Target, a DNA replication complex GINS family protein from a Nitrososphaerales archaeon: MSKLDKELSIVGFLKDYEAGFLLMPVKVIIKQDLPRIDVGSVNLPEVHEGDVIEVPRWVADIMVKMGFAEIQEESIDLDLFKALSREKMQDPSQISTLKGDFYPRMKIQIKSMKSMMERDESLKEAYEKFSSSAYDLIALRMSKLLYLAGSSSLSPDLERKIAPEEKVLFEIIRSTIEDWRKAILEVE

Starting design, a minibinder of 63 residues: SPLKELLKAAEEFSDGGFKSIAPKMSKKLRKKFKKQIKSFLKDLKEEVEEEEEEEEEEEEEEE

Predicted complex (target, then binder):
């Protein structure tokens, strides 16, 4: 399979990663006492109301629906504000750290706000503000990633700062640039 | 009981919610997800069975 065929599957990777979000651990605060659940290599200890444990997000979603738990994570609104502020303050040659689960969480919020806005027009301004901030962050980080892909390889330091979705994009761009350079400089 | 309710809800996810998103997944991710669901359901069923056995033993001892 050629490199071009692999690069044409970026949308497939992004969809797969979005689906994989449900396997990621998330903290929940317990709202109702539960007995110990002994799950293979994973132990769910006996928990009491007020305890905080980590479970896969798909389990957390079920527990929240039943009223047994409440998801404990920072507001994506606050995370977006902080991320955009940091990115604007950074040197143009440097990219700030973004949480690995940021883009799935952002997409969920955009979908949720769009749905709520369709039922309550007074929420339109909030939806547009969040969406605009999301676009600004993506645009700014994209500009930095394009610069870095043209000038350097994916270092361990850079890899720690970027989201998985951005890593795939970076590698495709860098590979394409390298192939272009080799073709242009091929003397024989 | 809370365990029985959790088991029922997890089975409903396995039969409905998971099946709706599985076609969008790679083979590798789908297999990993199925394994986690299967393991969780199995262990939860065992815990529910233990809970029921303990209740039966307590009733017998009261006689």
């Amino acid at each position: 399979m050629s490199k071009l065929d692999k690069e044409l599957s970026i949308v497939g990777f992004l969809k797969d990663y979005e689906a994989g979000f449900l396997l990621m651990p998330v903290k929940v605060i317990i709202k109702q006492d539960l007995p110990r659940i002994d799950v293979g290599s994973v132990n769910l200890p006996e928990v009491h109301e007020g305890d905080v444990i980590e479970v896969p997000r798909w389990v957390a979603d079920i527990m929240v629906k039943m009223g047994f738990a409440e998801i404990q994570e920072e507001s994506i609104d606050l995370d977006l504000f902080k991320a955009l502020s940091r990115e604007k303050m950074q040197d143009p040659s440097q990219i700030s750290t973004l949480k690995g689960d940021f883009y799935p969480r952002m997409k969920i919020q955009i979908k949720s706000m769009k749905s709520m806005m369709e039922r309550d027009e007074s929420l339109k301004e909030a939806y547009e503000k969040f969406s605009s901030s999301a676009y600004d962050l993506i645009a700014l980080r994209m500009s930095k990633l394009l610069y870095l892909a043209g000038s350097s390889s994916l270092s361990p330091d850079l890899e720690r700062k970027i989201a998985p979705e951005e890593k795939v994009l970076f590698e495709i761009i860098r590979s394409t640039i390298e192939d272009w350079r080799k073709a242009i400089l091929e003397v024989e | 009981s809370p365990l029985k309710e959790l088991l029922k809800a997890a089975e409903e996810f396995s039969d409905g919610g998971f099946k709706s998103i599985a076609p969008k997944m790679s083979k590798k991710l789908r297999k990993k997800f199925k394994k986690q669901i299967k393991s969780f359901l199995k262990d939860l069923k065992e815990e529910v069975e233990e809970e029921e056995e303990e209740e039966e033993e307590e009733e017998e001892e009261e006689e």

The site is a largely hydrophobic surface that includes the target's Leu22, Leu23, Trp58, Val59, Ile62 and Met66, with Asp16 toward one end and Val39 on a nearby strand. The binder meets it with two helices and the loop between them. Every structure and outcome here comes from computation, not from an assay. Each candidate is built on the incumbent, the best design so far, and compared with it.

Tyrosine in place of the binder's Phe13, in the first helix, is expected to leave binding as is. Both side chains rest against the target's Trp58 and Ile62. The ring appears to do the work, and the added hydroxyl brings no new contact. The incumbent keeps phenylalanine.

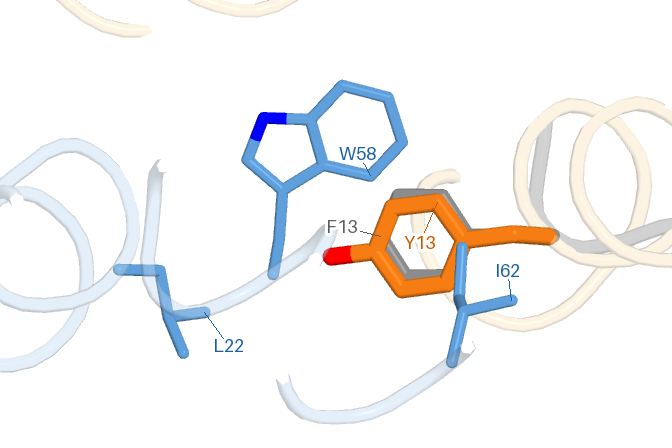
Tyrosine in place of Phe13 near the target's Leu22, Trp58 and Ile62, with the old side chain gray, the new one orange and target residues blue. These views use one predicted model apiece and draw its polar contacts as dashes; the text counts only contacts that most of the models share.

The candidate with aspartate in place of Ala10, also in the first helix, should bind far less avidly than the incumbent, by prediction. Alanine only grazes the target's Ile62, and with aspartate the complex cannot be modelled reliably. A charge beside this nonpolar surface is probably costly, since it would shed water without finding a partner. Ala10 stays.

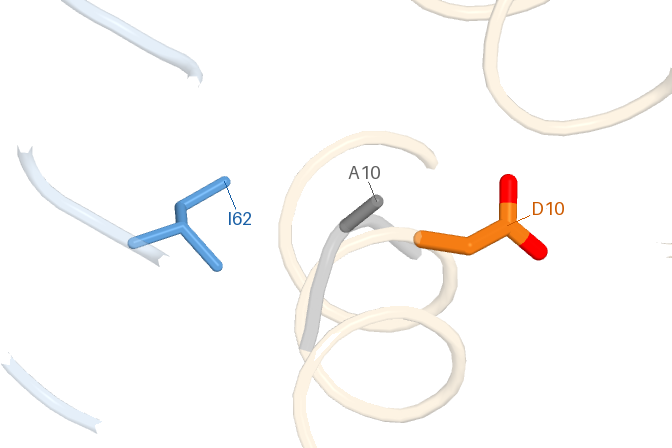
Aspartate in place of Ala10, overlaid on the incumbent's pose beside the target's Ile62.

Introduced together, threonine in place of Ile21 and isoleucine in place of Phe40 give a predicted affinity that is severely compromised. In the incumbent, Ile21 of the first helix just reaches the target's Leu22, while Phe40 of the second lies against Val39, Trp58 and Val59. The candidate has no dependable binding geometry. Losing the ring is a plausible cause, but the two edits cannot be separated, and both are dropped.

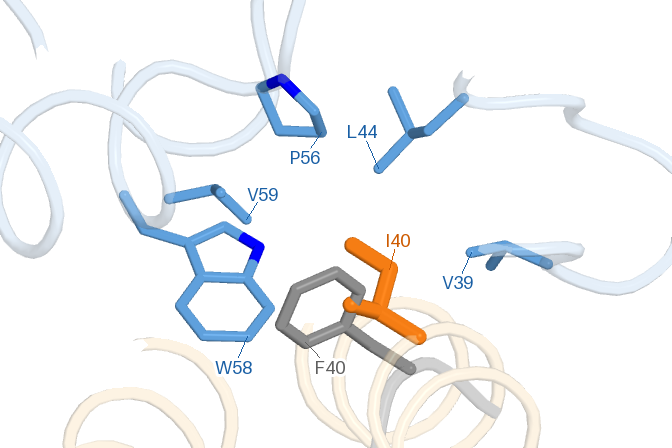
Isoleucine in place of Phe40, overlaid on the incumbent's pose among the target's Val39, Trp58 and Val59.

The computed outcome of histidine in place of the loop residue Ser26 is a large loss of binding. Serine hydrogen-bonds to the target's Asp16 through both its backbone and its hydroxyl, whereas the candidate's placement is uncertain. A bulky imidazole probably cannot reproduce this close grip on the carboxylate. Ser26 is retained.

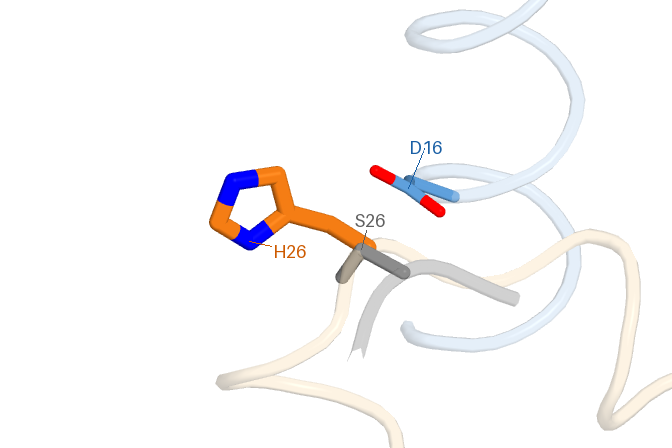
Histidine in place of Ser26, with the target's Asp16.

The variant with lysine in place of Pro2 probably binds much worse, according to the prediction. Proline sits at the start of the first helix, against the target's Phe68, and without it no convincing complex emerges. A flexible, charged side chain may be a poor substitute for a compact ring that both suits a helix start and covers an aromatic neighbor. The edit is discarded.

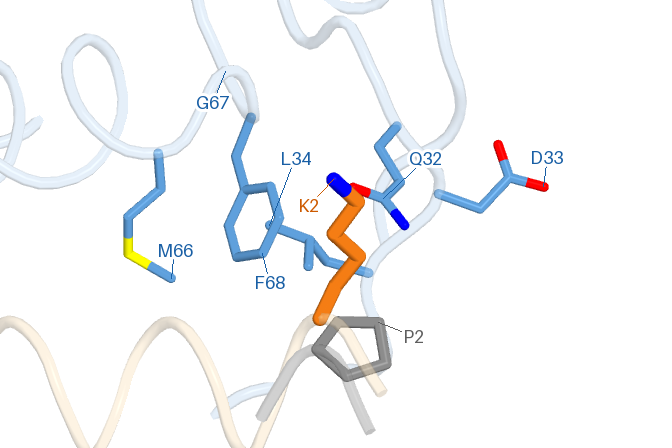
Lysine in place of Pro2, overlaid on the incumbent's pose near the target's Gln32, Leu34 and Phe68.

With alanine in place of Asp43, in the second helix, the modelled complex shows improved binding. Aspartate touches the target's Val39 and hydrogen-bonds to the backbone of Gly40, while alanine only brushes Ile37 and Val39. The contacts alone do not explain the gain. Removing a charge from beside nonpolar residues, together with alanine's preference for helices, may outweigh the lost bond. This candidate becomes the incumbent.

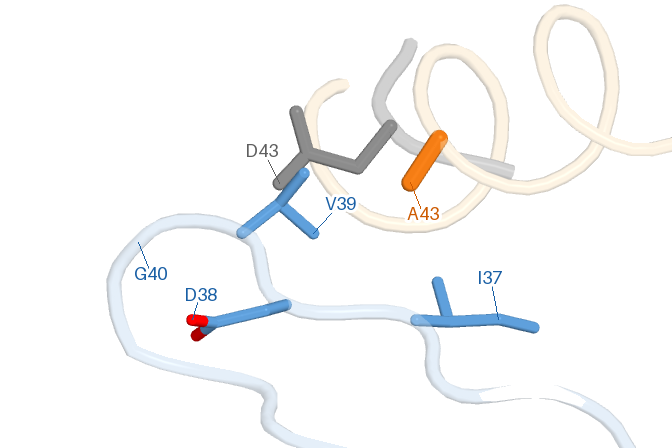
Alanine in place of Asp43, with the target's Ile37, Asp38, Val39 and Gly40.

Methionine in place of Leu29, combined with aspartate in place of Ser39, is expected to improve binding. Both positions are in the second helix. Methionine covers the same target residues as leucine, Asp16, Ala19 and Gly20, and its flexible chain may fit this shallow patch better. Aspartate gives up serine's contact with the target's Val39 and finds no lasting replacement. Neither edit can be credited alone, and both are carried forward.

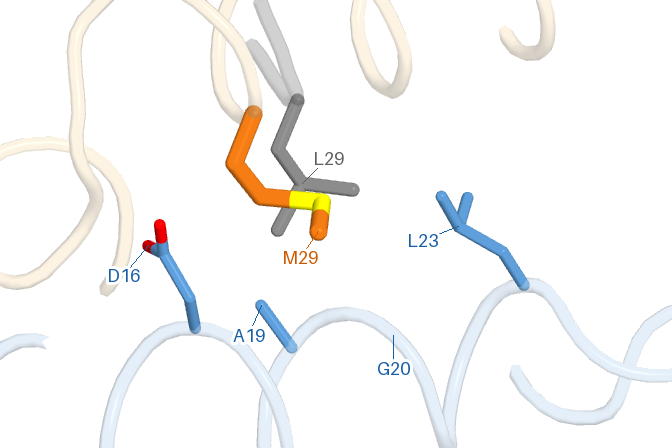
Methionine in place of Leu29, with the target's Asp16, Ala19, Gly20 and Leu23.

The candidate with histidine in place of Phe13 and glutamine in place of Met29 should, as modelled, bind far less avidly than the incumbent. The original residues cover the target's Trp58 and Ile62 on one helix and Asp16, Ala19 and Gly20 on the other. The edits make both contacts more polar at similar size, and no reliable arrangement results. Either or both could be responsible, and neither is kept.

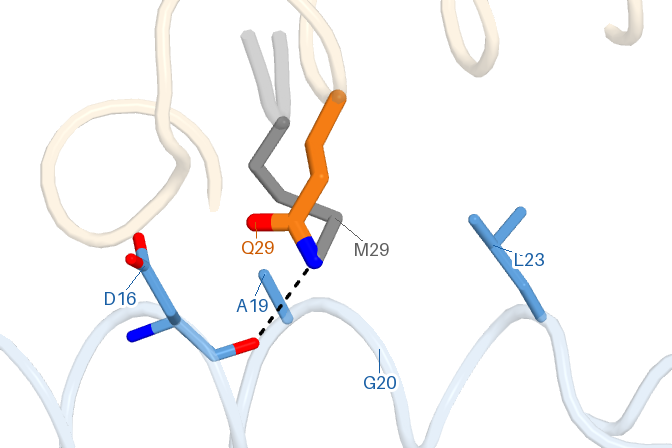
Glutamine in place of Met29, with the target's Asp16, Ala19, Gly20 and Leu23.

Leucine in place of Phe13 and aspartate in place of Glu47 together give a computed affinity that is sharply reduced. Leucine removes the ring from the target's Trp58 and Ile62, and aspartate shortens a second-helix side chain that lies against Arg36. The candidate's position on the target is unresolved. A need for a six-membered aromatic ring would fit all the variants at position 13, but the accompanying edits leave that unproven. The incumbent stands.

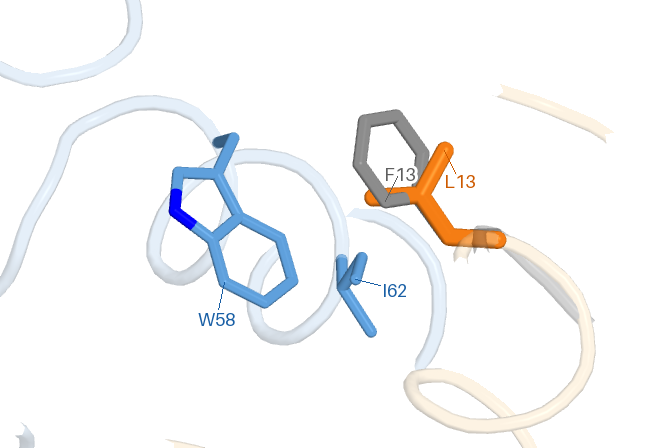
Leucine in place of Phe13, overlaid on the incumbent's pose beside the target's Trp58 and Ile62.

The predicted outcome of serine in place of Gln36, in the second helix, is no real change in binding. Glutamine lies against the target's Leu23 and Pro56 and hydrogen-bonds to Trp58. Serine keeps only the hydrogen bond, which suggests that the extra packing contributes little. The incumbent retains glutamine.

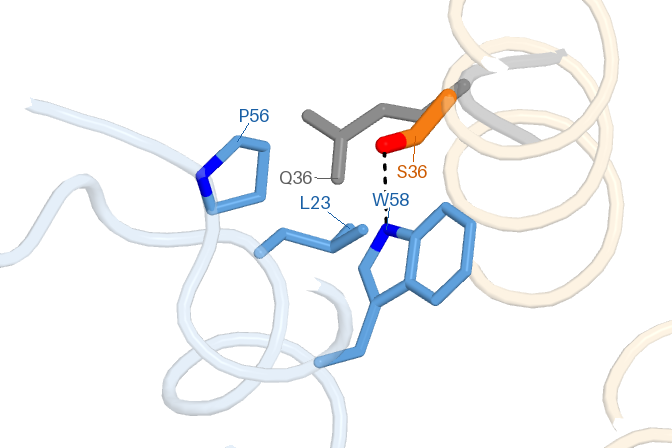
Serine in place of Gln36, with the target's Leu23, Pro56 and Trp58.

The variant with asparagine in place of Leu6 and glutamate in place of Ala43 is predicted to bind much worse. In the incumbent, Leu6 of the first helix meets the target's Met66 and Ala43 sits against Asp38. The candidate yields no trustworthy complex. An amide on a hydrophobic patch and a carboxylate beside another carboxylate are both plausible liabilities, though their shares are unknown. Both edits are dropped.

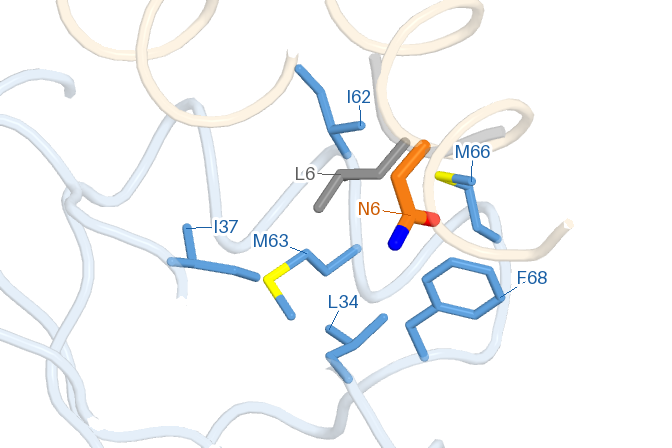
Asparagine in place of Leu6, overlaid on the incumbent's pose near the target's Ile62, Met63, Met66 and Phe68.

With valine in place of the binder's Ile37, in the second helix, the computed complex shows essentially unchanged binding. Valine still reaches the target's Trp58, so the extra carbon seems dispensable. Elsewhere, gains and losses apparently balance: the binder's Phe33 and Gln36 pick up the target's Ala19 and Val42, Phe40 and Ala43 lose Val39 and Asp38, and Lys24 approaches the like-charged Lys15. Isoleucine stays.

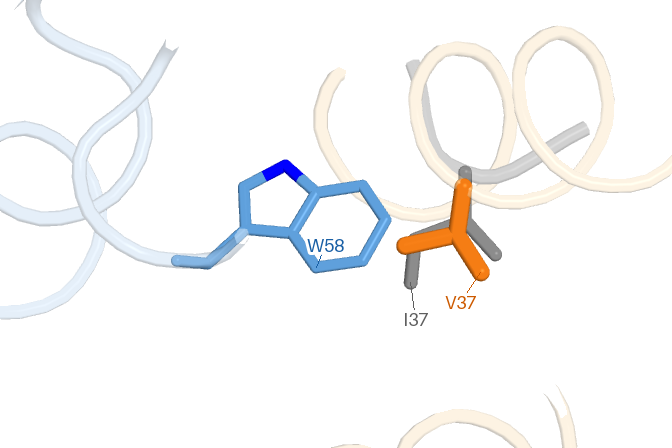
Valine in place of the binder's Ile37, with the target's Trp58.

Serine in place of Met29 is expected to weaken binding. Serine forms a hydrogen bond to the target's Asp16 but gives up methionine's packing across Asp16, Ala19 and Gly20, and the binder's Ala43 also loses touch with Asp38. Nonpolar coverage, which leucine also supplies, appears to be worth more here than the new bond. Met29 remains.

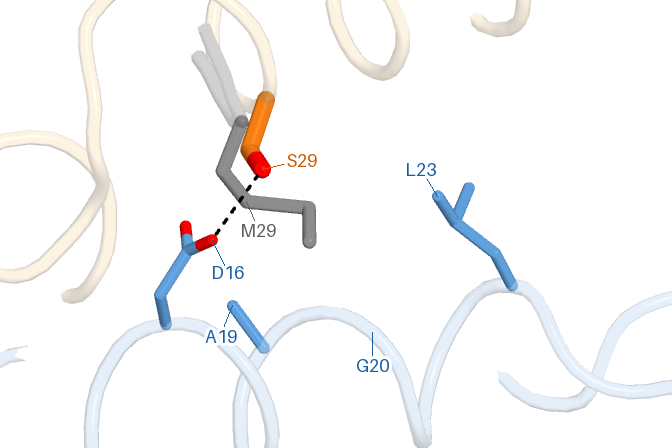
Serine in place of Met29, with the target's Asp16, Ala19, Gly20 and Leu23.

The candidate with tyrosine in place of Pro2 and arginine in place of Lys24 should bind far less avidly than the incumbent, by computation. Tyrosine keeps proline's current contacts with the target's Gln32 and Phe68 and adds Asp33 and Leu34. At the end of the first helix, lysine hardly reaches the target's Lys15, whereas arginine presses a positive charge against it. Repulsion or the loss of proline's rigidity may outweigh the added contacts. Neither edit is adopted.

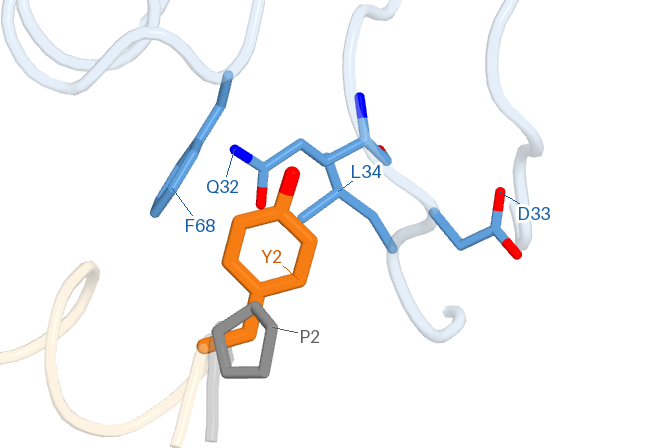
Tyrosine in place of Pro2, with the target's Gln32, Asp33, Leu34 and Phe68.

Introduced into the binder's second helix, tryptophan in place of Phe40 and methionine in place of Leu44 give a predicted affinity that is improved. Tryptophan keeps the target's Trp58 and Val59 and trades Ile37 and Val39 for Val42, Leu44, Val55 and Pro56. Methionine loosens leucine's contact with the target's Ile37. Nearby, the binder's Asp39 gains a hydrogen bond to Ser41, and Ala43 shifts from Asp38 to Val39 and Val42. The larger ring plausibly fills this hydrophobic area better, although it is not tested alone. Both edits enter the incumbent.

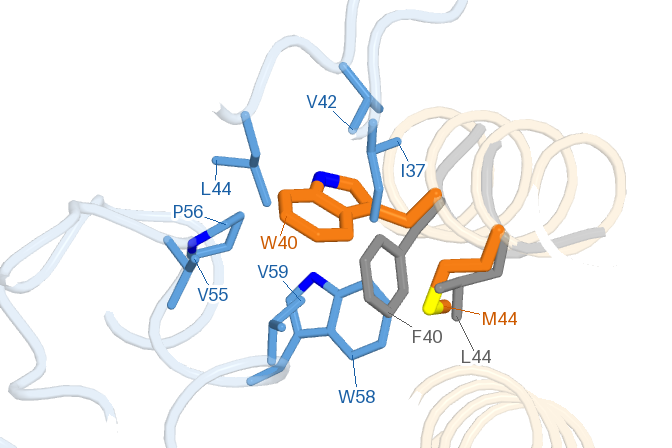
Tryptophan in place of Phe40 and methionine in place of the binder's Leu44, with the target's Ile37, Val42, Leu44, Val55, Pro56, Trp58 and Val59.

The modelled outcome of tyrosine in place of Pro2 and glutamine in place of Met29 is a large loss of binding. The edits replace the residues that cover the target's Gln32 and Phe68 and its Asp16, Ala19 and Gly20, and the candidate cannot be placed with confidence. Each has already appeared in a pair predicted to bind much worse, so both are suspect, but neither is isolated. The incumbent is unchanged.

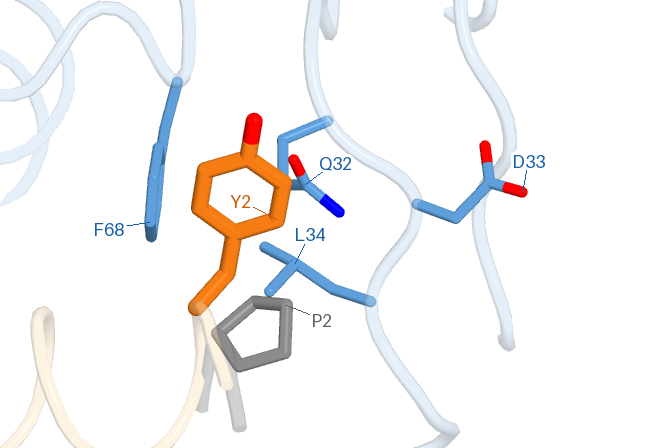
Tyrosine in place of Pro2, overlaid on the incumbent's pose near the target's Gln32, Asp33, Leu34 and Phe68.

The best design overall carries Met29, Asp39, Trp40, Ala43 and Met44. It has a confidently modelled interface and is predicted to bind far better than the starting design.

Final design: SPLKELLKAAEEFSDGGFKSIAPKMSKKMRKKFKKQIKDWLKAMKEEVEEEEEEEEEEEEEEE

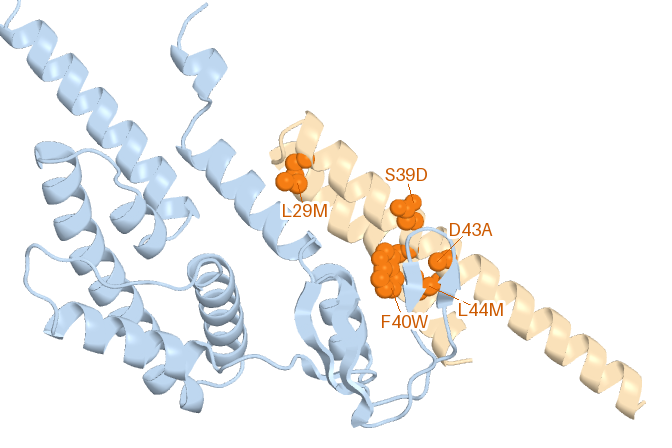
The whole final complex, with the target pale blue, the binder pale orange and the side chains that differ from the start as orange spheres.

For this target, the predictions favor a nonpolar face built around Trp58. Binder position 13 takes phenylalanine or tyrosine against Trp58 and Ile62, and position 40 appears to suit a large aromatic, with tryptophan reaching toward Val42 and Pro56. Position 29 favors methionine or leucine over the target's Ala19 and Gly20. The binder's Leu6, on Met66, and Phe33, on Leu22, Leu23 and Trp58, extend this face, although the first is varied only in a pair and the second not at all.

Around that core, the predictions favor serine at position 26 to hold the target's Asp16, proline at position 2 against Phe68, and alanine at 10 and 43. Positions 36 and 37 tolerate smaller residues that preserve, respectively, the hydrogen bond and the packing with the target's Trp58. They disfavor acidic residues at 10 and 43, lysine at 2, histidine at 26 and polar residues at 29. On paired evidence only, a longer positive side chain facing the target's Lys15 is also best avoided.